# Side-chain replacements in a minibinder against a Streptomyces DUF4232 protein

A proline in a glycine-rich loop was the most distinctive residue of the site on the target, a DUF4232 domain-containing protein from Streptomyces. Several side chains of the starting 78-residue minibinder gathered around its ring.

Target sequence: MTARRSRHRSAACAALALGLAGSLALTGCNSHSSKKSKKSSSKSFSSSSKTSKISKSSKNKKRKVIGGGAAAAGAGAASRRVPDCYPSTYKVTFSQQTGPKSHVAVKFKNSTSRDCKLYNAPLLRFNNAKDPLPLLQGTPGHLDGTRITVPAHGYAYAVIPTNTAAAKGTAQKSVAIDFMGISASSATHGPATVNFAEKRLHISVGKSKVTNWSSSIHGAQLAGGVGK

Starting binder sequence: MGPPTIPERAYLTQLKQYLRHPSFRVKDGARDLDGFPAAGLERMLAALEAAGDDSPKTREFKAAIRRRLPRARRREAR

Co-folded model of the target and the binder:
């Protein structure tokens, strides 16, 4: 008699099913009761743009307009504002992360003694591409995306998932990097060009998208669906 | 008039995907256009026309660009 039946155990079964760990633990268990606002359903019509997330889209835009007016009025005090971050060949680094949740990490170091702001996502043009890699998180109609302050000597991160066959791609020779302003209509800073062959880096990217900037690598990895 | 700027191309790439999505409403994306200078509106309109998509939402978005051009031009002529 085999010990039994391991049945009991929802424990063993739960461990396997619910111990589907990382990704599924968040979706599985949390999907049940989490949020209650079933994402898939809300996409159809109640949607990400209508509930409290709607507050992000519609109310937020109205508040942004008001904030924009105030910002315009206060723009004359530019010396008190945190300046924009600028890309450079040595401040932006790339690393290939392997494994089942493979990705390229994009790291910005603010090597100055001043805080600076980053917006949205890095604009990345590999191998002299005409168009930048698509943005994972930027959406039309909701251009007030990520705005983070990178402290003096601090860091920011973005991720390019490479964990599917299409996204894996091939070795890249170079990348041109531009930093966005607050919207697609704003001026950018850059380009700065990183030559991977010259730096002896092996960076492989295919059909993928880049996340917005995050203050932590874990935040960027989660946004890219490649969190460990 | 040159090609779209780098951020304009990133925007256009996503916009083209959204214009094909059943739940995307042109008026939501069209609000973005108020922030663009006339030259940016012209570049984006030309890029959408060159793409050759005649779908109803794409036609409506191009019309939204055209409606904004005169006001953007007047504002900049000052």

All structures and binding outcomes described here were computed, and no affinity measurement supports them.

In the starting model, that proline, target P140, was surrounded by binder Y11, Q14, L15 and Y18 from helix 1 and F24 from the following loop. The beginning of helix 1 lay against target strand residues L123 and R125, while helix 2 and the loop after it reached target G141, A184 and S185. Each design was made from, and compared with, the best one up to that point, called the reference.

## I6P and D32N

Together, I6P and D32N decreased predicted affinity. Binder I6 had rested against target L123, R125 and P132, and binder D32 in helix 2 had formed a hydrogen bond to the backbone of target G141. The design could not be placed reliably on the target. Either the loss of a branched hydrophobic side chain or the exchange of a carboxylate for an amide could have contributed.

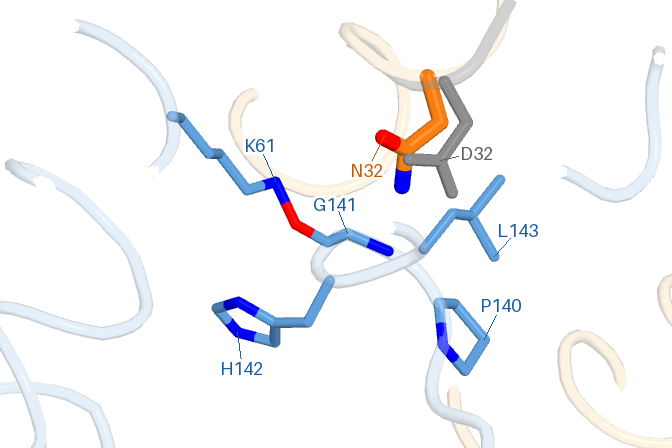
D32N overlaid on the reference pose near target P140, G141, H142 and L143, with the old side chain in gray, the new one in orange and target residues in blue. In every panel, a dashed line is a polar contact in that particular model; the discussion ignores those that don't recur across predictions.

## D28L

Predicted binding was weaker with D28L. Binder D28 in helix 2 had only grazed target G141, and the leucine design gave no dependable binding geometry. An aspartate may suit this peripheral position better than a hydrophobic group, but so marginal a contact did not explain the result.

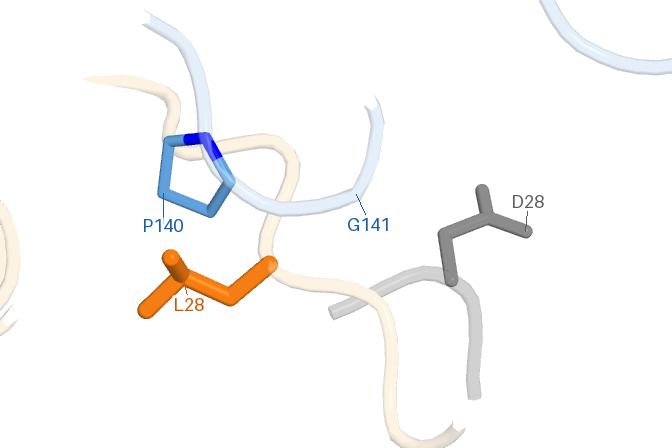
D28L overlaid on the reference pose, beside target P140 and G141.

## I6P

On its own, I6P was expected to hurt binding. The isoleucine had covered target L123, R125 and P132, whereas the position of the proline design was uncertain. Proline has less reach and restricts the backbone, which may have disturbed the fit at the start of helix 1. This replacement was therefore unfavorable without D32N, whose separate effect remained unknown.

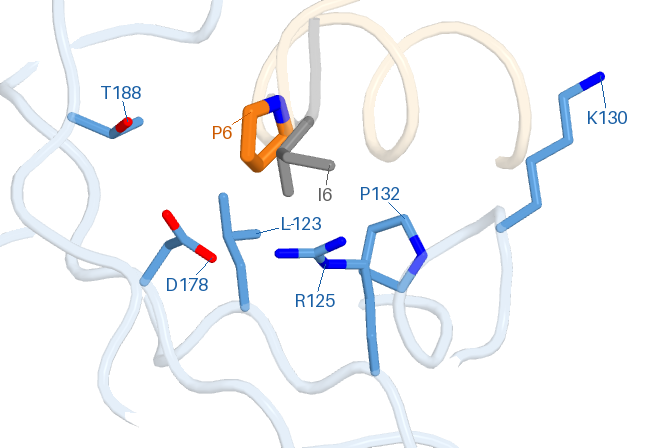
I6P superimposed on the reference pose, with target residues including L123, R125 and P132.

## T13E

The replacement T13E lowered predicted affinity, and the starting design remained the reference. Binder T13 in helix 1 had lain against target P134; with glutamate, no reliable complex emerged. A longer, charged side chain may have fitted poorly against the proline ring, particularly with the acidic target D131 nearby.

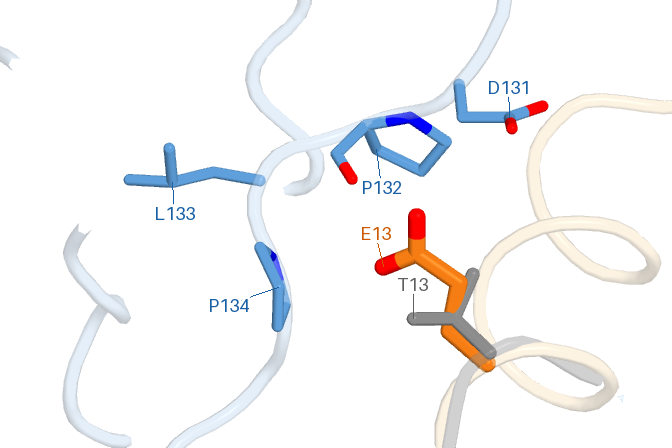
T13E overlaid on the reference pose, alongside target D131, P132, L133 and P134.

## Q17E

With Q17E, predicted affinity increased greatly. Binder Q17 in helix 1 had made only glancing contact with target K209, whereas E17 formed a salt bridge with it. Glutamate is about the size of glutamine, so the added negative charge was the likely cause. The binder also shifted: its E8 gained hydrogen bonds with the target A184 backbone and with S185, while its G35 lost a backbone hydrogen bond to S185. This design became the reference.

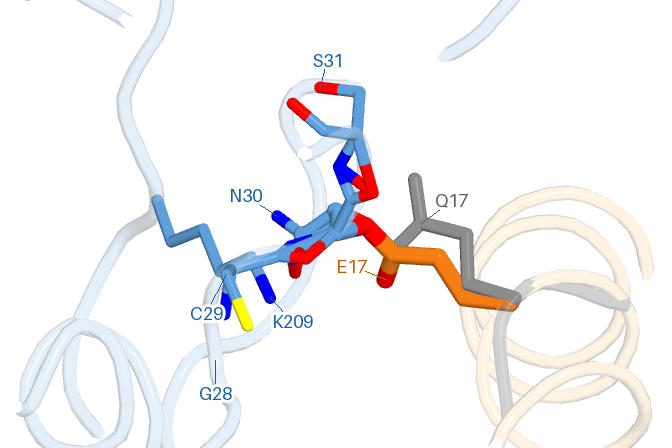
Q17E with the earlier binder laid onto the new pose, showing target K209 and G28 through S31.

## Y18W

Predicted binding became much stronger with Y18W. The tyrosine in helix 1 had contacted target L18, T139 and P140, while the tryptophan lay against target P140 and L143. Its broader indole ring probably spanned this nonpolar patch more fully.

In the accompanying shift, binder A10 took over from I6 and P7 at target L123, binder I6 left target P132 and met D178, and binder T13 regained target P134. Y18W was carried forward with Q17E in the new reference.

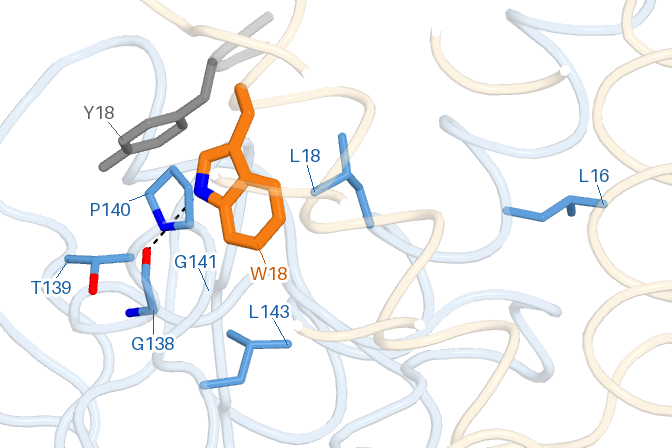
Y18W among target residues including L18, T139, P140 and L143.

## W18T

W18T was expected to hurt binding severely. Threonine kept the contact with target P140 but no longer reached L143. The binder shifted, returning its I6 and P7 to target L123 in place of A10. With both threonine and tyrosine ranking well below tryptophan, position 18 appeared to need a large ring surface.

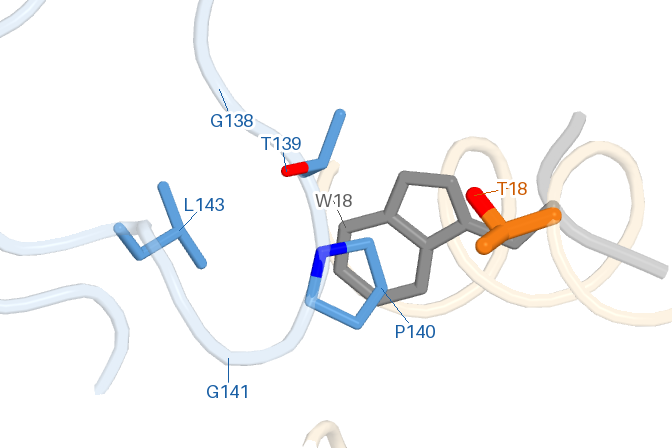
W18T beside the target loop containing P140 and L143.

## R20K

Predicted affinity fell sharply with R20K. Binder R20 in helix 1 had sat close to target K207, another positive residue, and the lysine design could not be positioned with confidence. The replacement preserved the charge and removed no evident favorable interaction, so the contacts left this result unexplained.

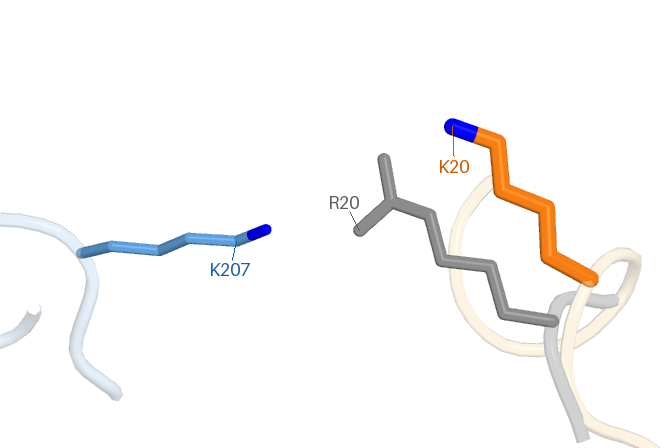
R20K superimposed on the reference pose, near target K207.

## F36N

The F36N design had much weaker predicted binding. Binder F36, in the loop after helix 2, had rested on target S185. Asparagine only brushed target S183, A184 and S185, and the binder adopted a different pose. The phenyl ring may have braced this edge of the interface in a way that a small polar amide could not.

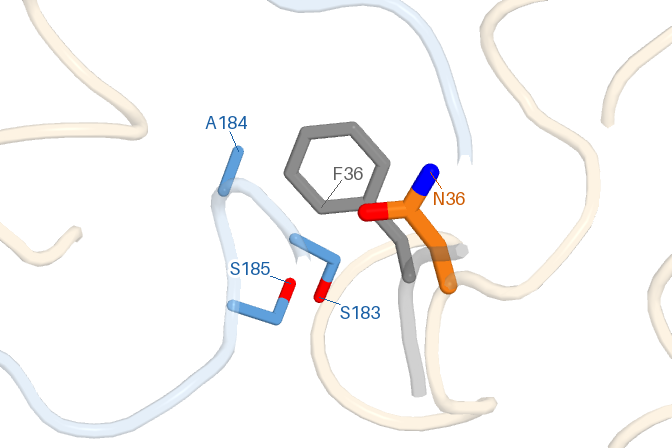
F36N with the earlier binder laid onto the new pose, next to target S183, A184 and S185.

## W18Y and G29F

Combining W18Y with G29F greatly decreased predicted affinity. Binder W18 had covered target P140 and L143, and binder G29 in helix 2 had been in marginal contact with target G141. No trustworthy arrangement was obtained for the pair. The earlier comparison of tyrosine with tryptophan suggested that the reversion could account for a large loss, leaving the contribution of G29F unresolved.

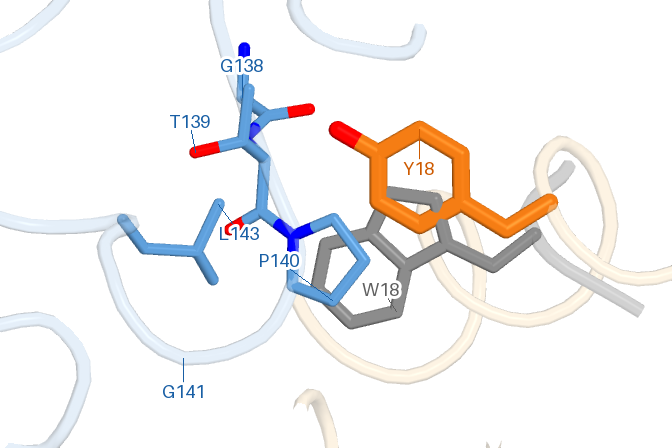
W18Y overlaid on the reference pose, with target G138, T139, P140, G141 and L143.

## Q14V

Q14V weakened predicted binding. Binder Q14 in helix 1 had hydrogen-bonded to the backbone of target L135 and touched both L135 and L143. Valine, shorter and without a polar group, retained only nonpolar contact with L135. The binder shifted and made new contacts at target Q137, G141 and H142, but these apparently did not make up for the reach and hydrogen bonding of glutamine.

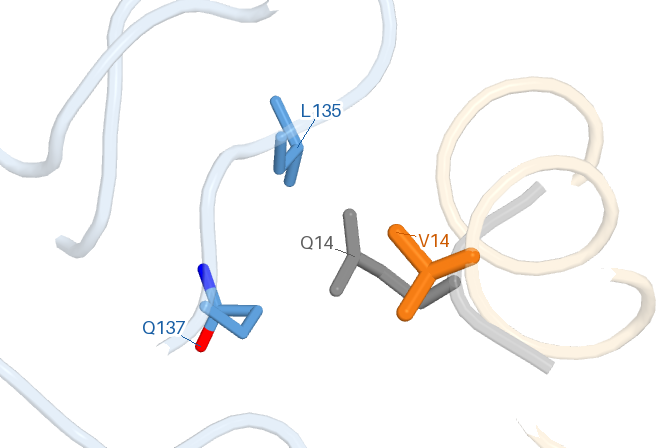
Q14V with the earlier binder laid onto the new pose, beside target L135 and Q137.

## R9D

A large decrease in predicted affinity followed R9D. Binder R9 in helix 1 had lain along target K130 and formed a salt bridge with D131. Aspartate held no consistent contact with the target, and the pose shifted. The short acidic side chain could not replace the salt bridge and may also have been repelled by D131.

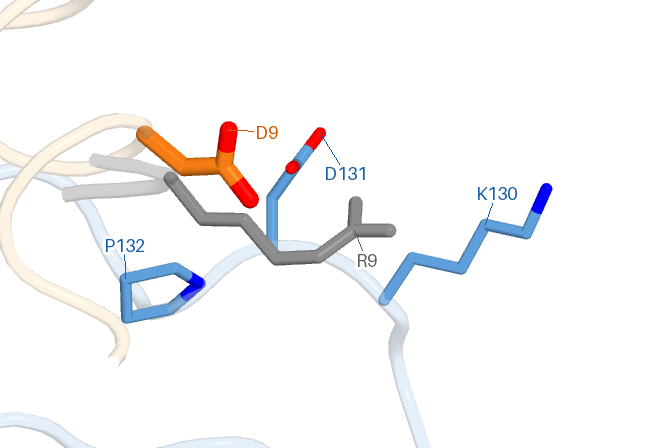
R9D near target K130, D131 and P132.

## R9K

Predicted binding was also far weaker with R9K. Lysine kept the positive charge that had paired with target D131, yet the design had no well-defined placement. Taken with R9D, this suggested that charge alone was insufficient, and that the longer reach of arginine or its flat, hydrogen-bonding guanidinium group mattered.

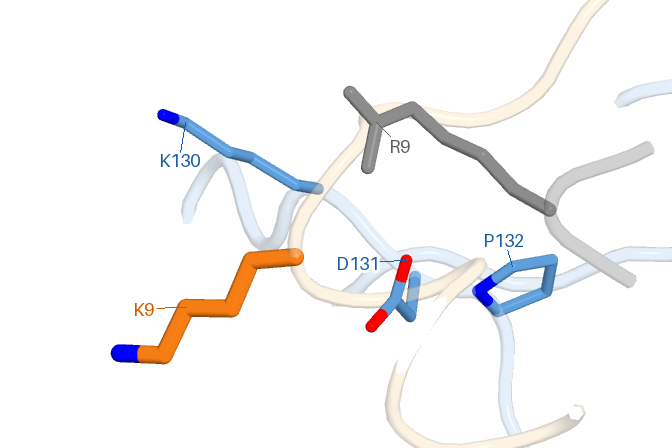
R9K superimposed on the reference pose, with target K130, D131 and P132.

## R31N and G35T

The pair R31N and G35T was expected to hurt binding greatly. Binder R31 in helix 2 had skimmed target H142, and the backbone of binder G35 had hydrogen-bonded to target S185. The new complex was too uncertain for contacts to be assigned. Glycine allows loop conformations that threonine disfavors, which offered one possible explanation, but neither replacement was tested alone.

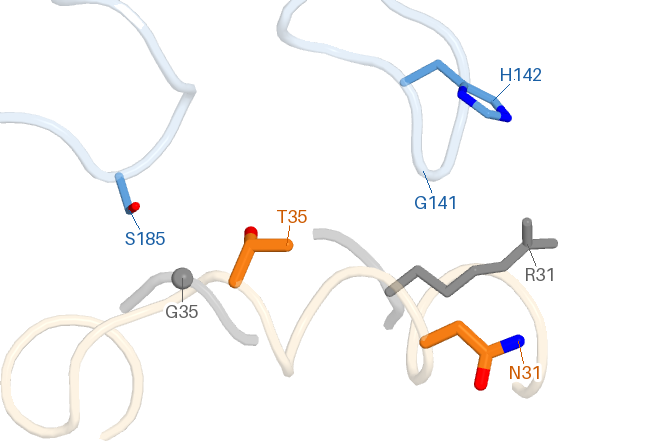
G35T and R31N overlaid on the reference pose, near target G141, H142 and S185.

## K16Y and G29L

Predicted affinity dropped steeply when K16Y was combined with G29L. Binder K16 in helix 1 and G29 in helix 2 had lightly touched target D131 and G141, respectively, and neither new side chain made a persistent contact. The binder shifted, losing contacts that included its R9 against target K130 and its A10 against L123, while its I6 and P7 found other partners. Added bulk may have altered how the helices sat, although the loss could not be assigned to either position.

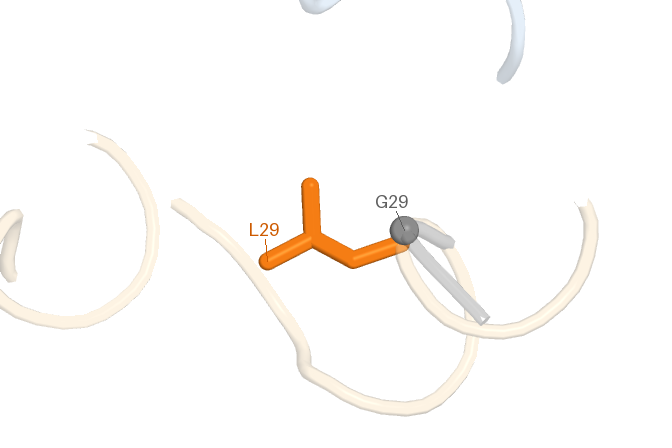
G29L with the earlier binder laid onto the new pose and no target residue close enough to be drawn.

## Y11F and R31K

Y11F and R31K together increased predicted affinity. In the reference, binder Y11 had scarcely reached target L143, whereas F11 settled against it. Binder K31 lay against target G141, replacing the faint contact of R31 with H142. Binder Q14 and D32 also gained hydrogen bonds to the backbones of target G138 and L143, respectively, and binder D28 met target P140. Removing the tyrosine hydroxyl may have suited the nonpolar leucine, and lysine may have fitted the loop more closely, but their contributions were not separated. Both replacements were kept.

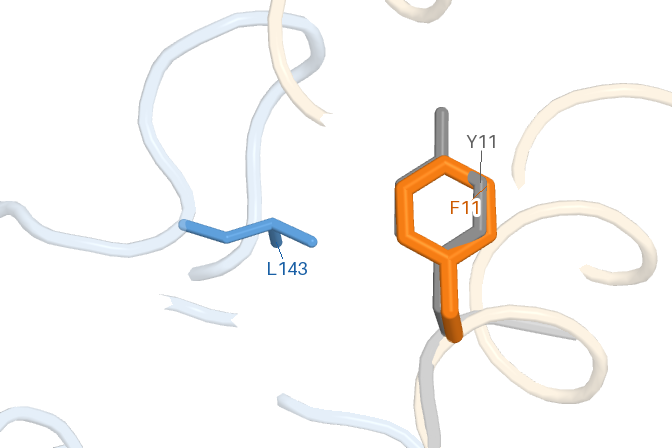
Y11F beside target L143.

## Y11F, Q17E, Y18W and R31K combined

The best design overall carried Y11F, Q17E, Y18W and R31K. Its predicted binding was much stronger than that of the starting design, and its interface was modelled with confidence.

Final binder sequence: MGPPTIPERAFLTQLKEWLRHPSFRVKDGAKDLDGFPAAGLERMLAALEAAGDDSPKTREFKAAIRRRLPRARRREAR

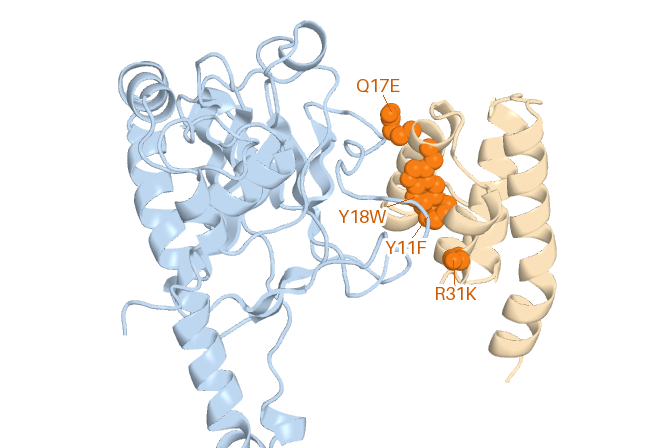
The whole final complex, with the target in pale blue, the binder in pale orange and the side chains that differ from the start as orange spheres.

## What the predictions favored

The predictions favored a helix that presented aromatic rings to the target loop around P140 and L143, with complementary charges nearby. The clearest preferences in the binder were tryptophan at position 18 across P140 and L143, glutamate at 17 opposite target K209, and arginine at 9 opposite target D131. Glutamine at 14 supplied hydrogen bonds to the target backbone, while isoleucine at 6 and phenylalanine at 36 provided hydrophobic bulk near target R125 and S185. Phenylalanine at 11 and lysine at 31 were supported only as a pair.

The binder replacements to avoid, on these predictions, were smaller side chains at 18, aspartate or even lysine at 9, proline at 6, glutamate at 13, valine at 14 and asparagine at 36. Lysine at 20 and leucine at 28 were also disfavored, for reasons the contacts did not reveal. Keeping glycine at 29 and 35 was the cautious choice, since larger residues there appeared only in paired replacements, all with much weaker predicted binding.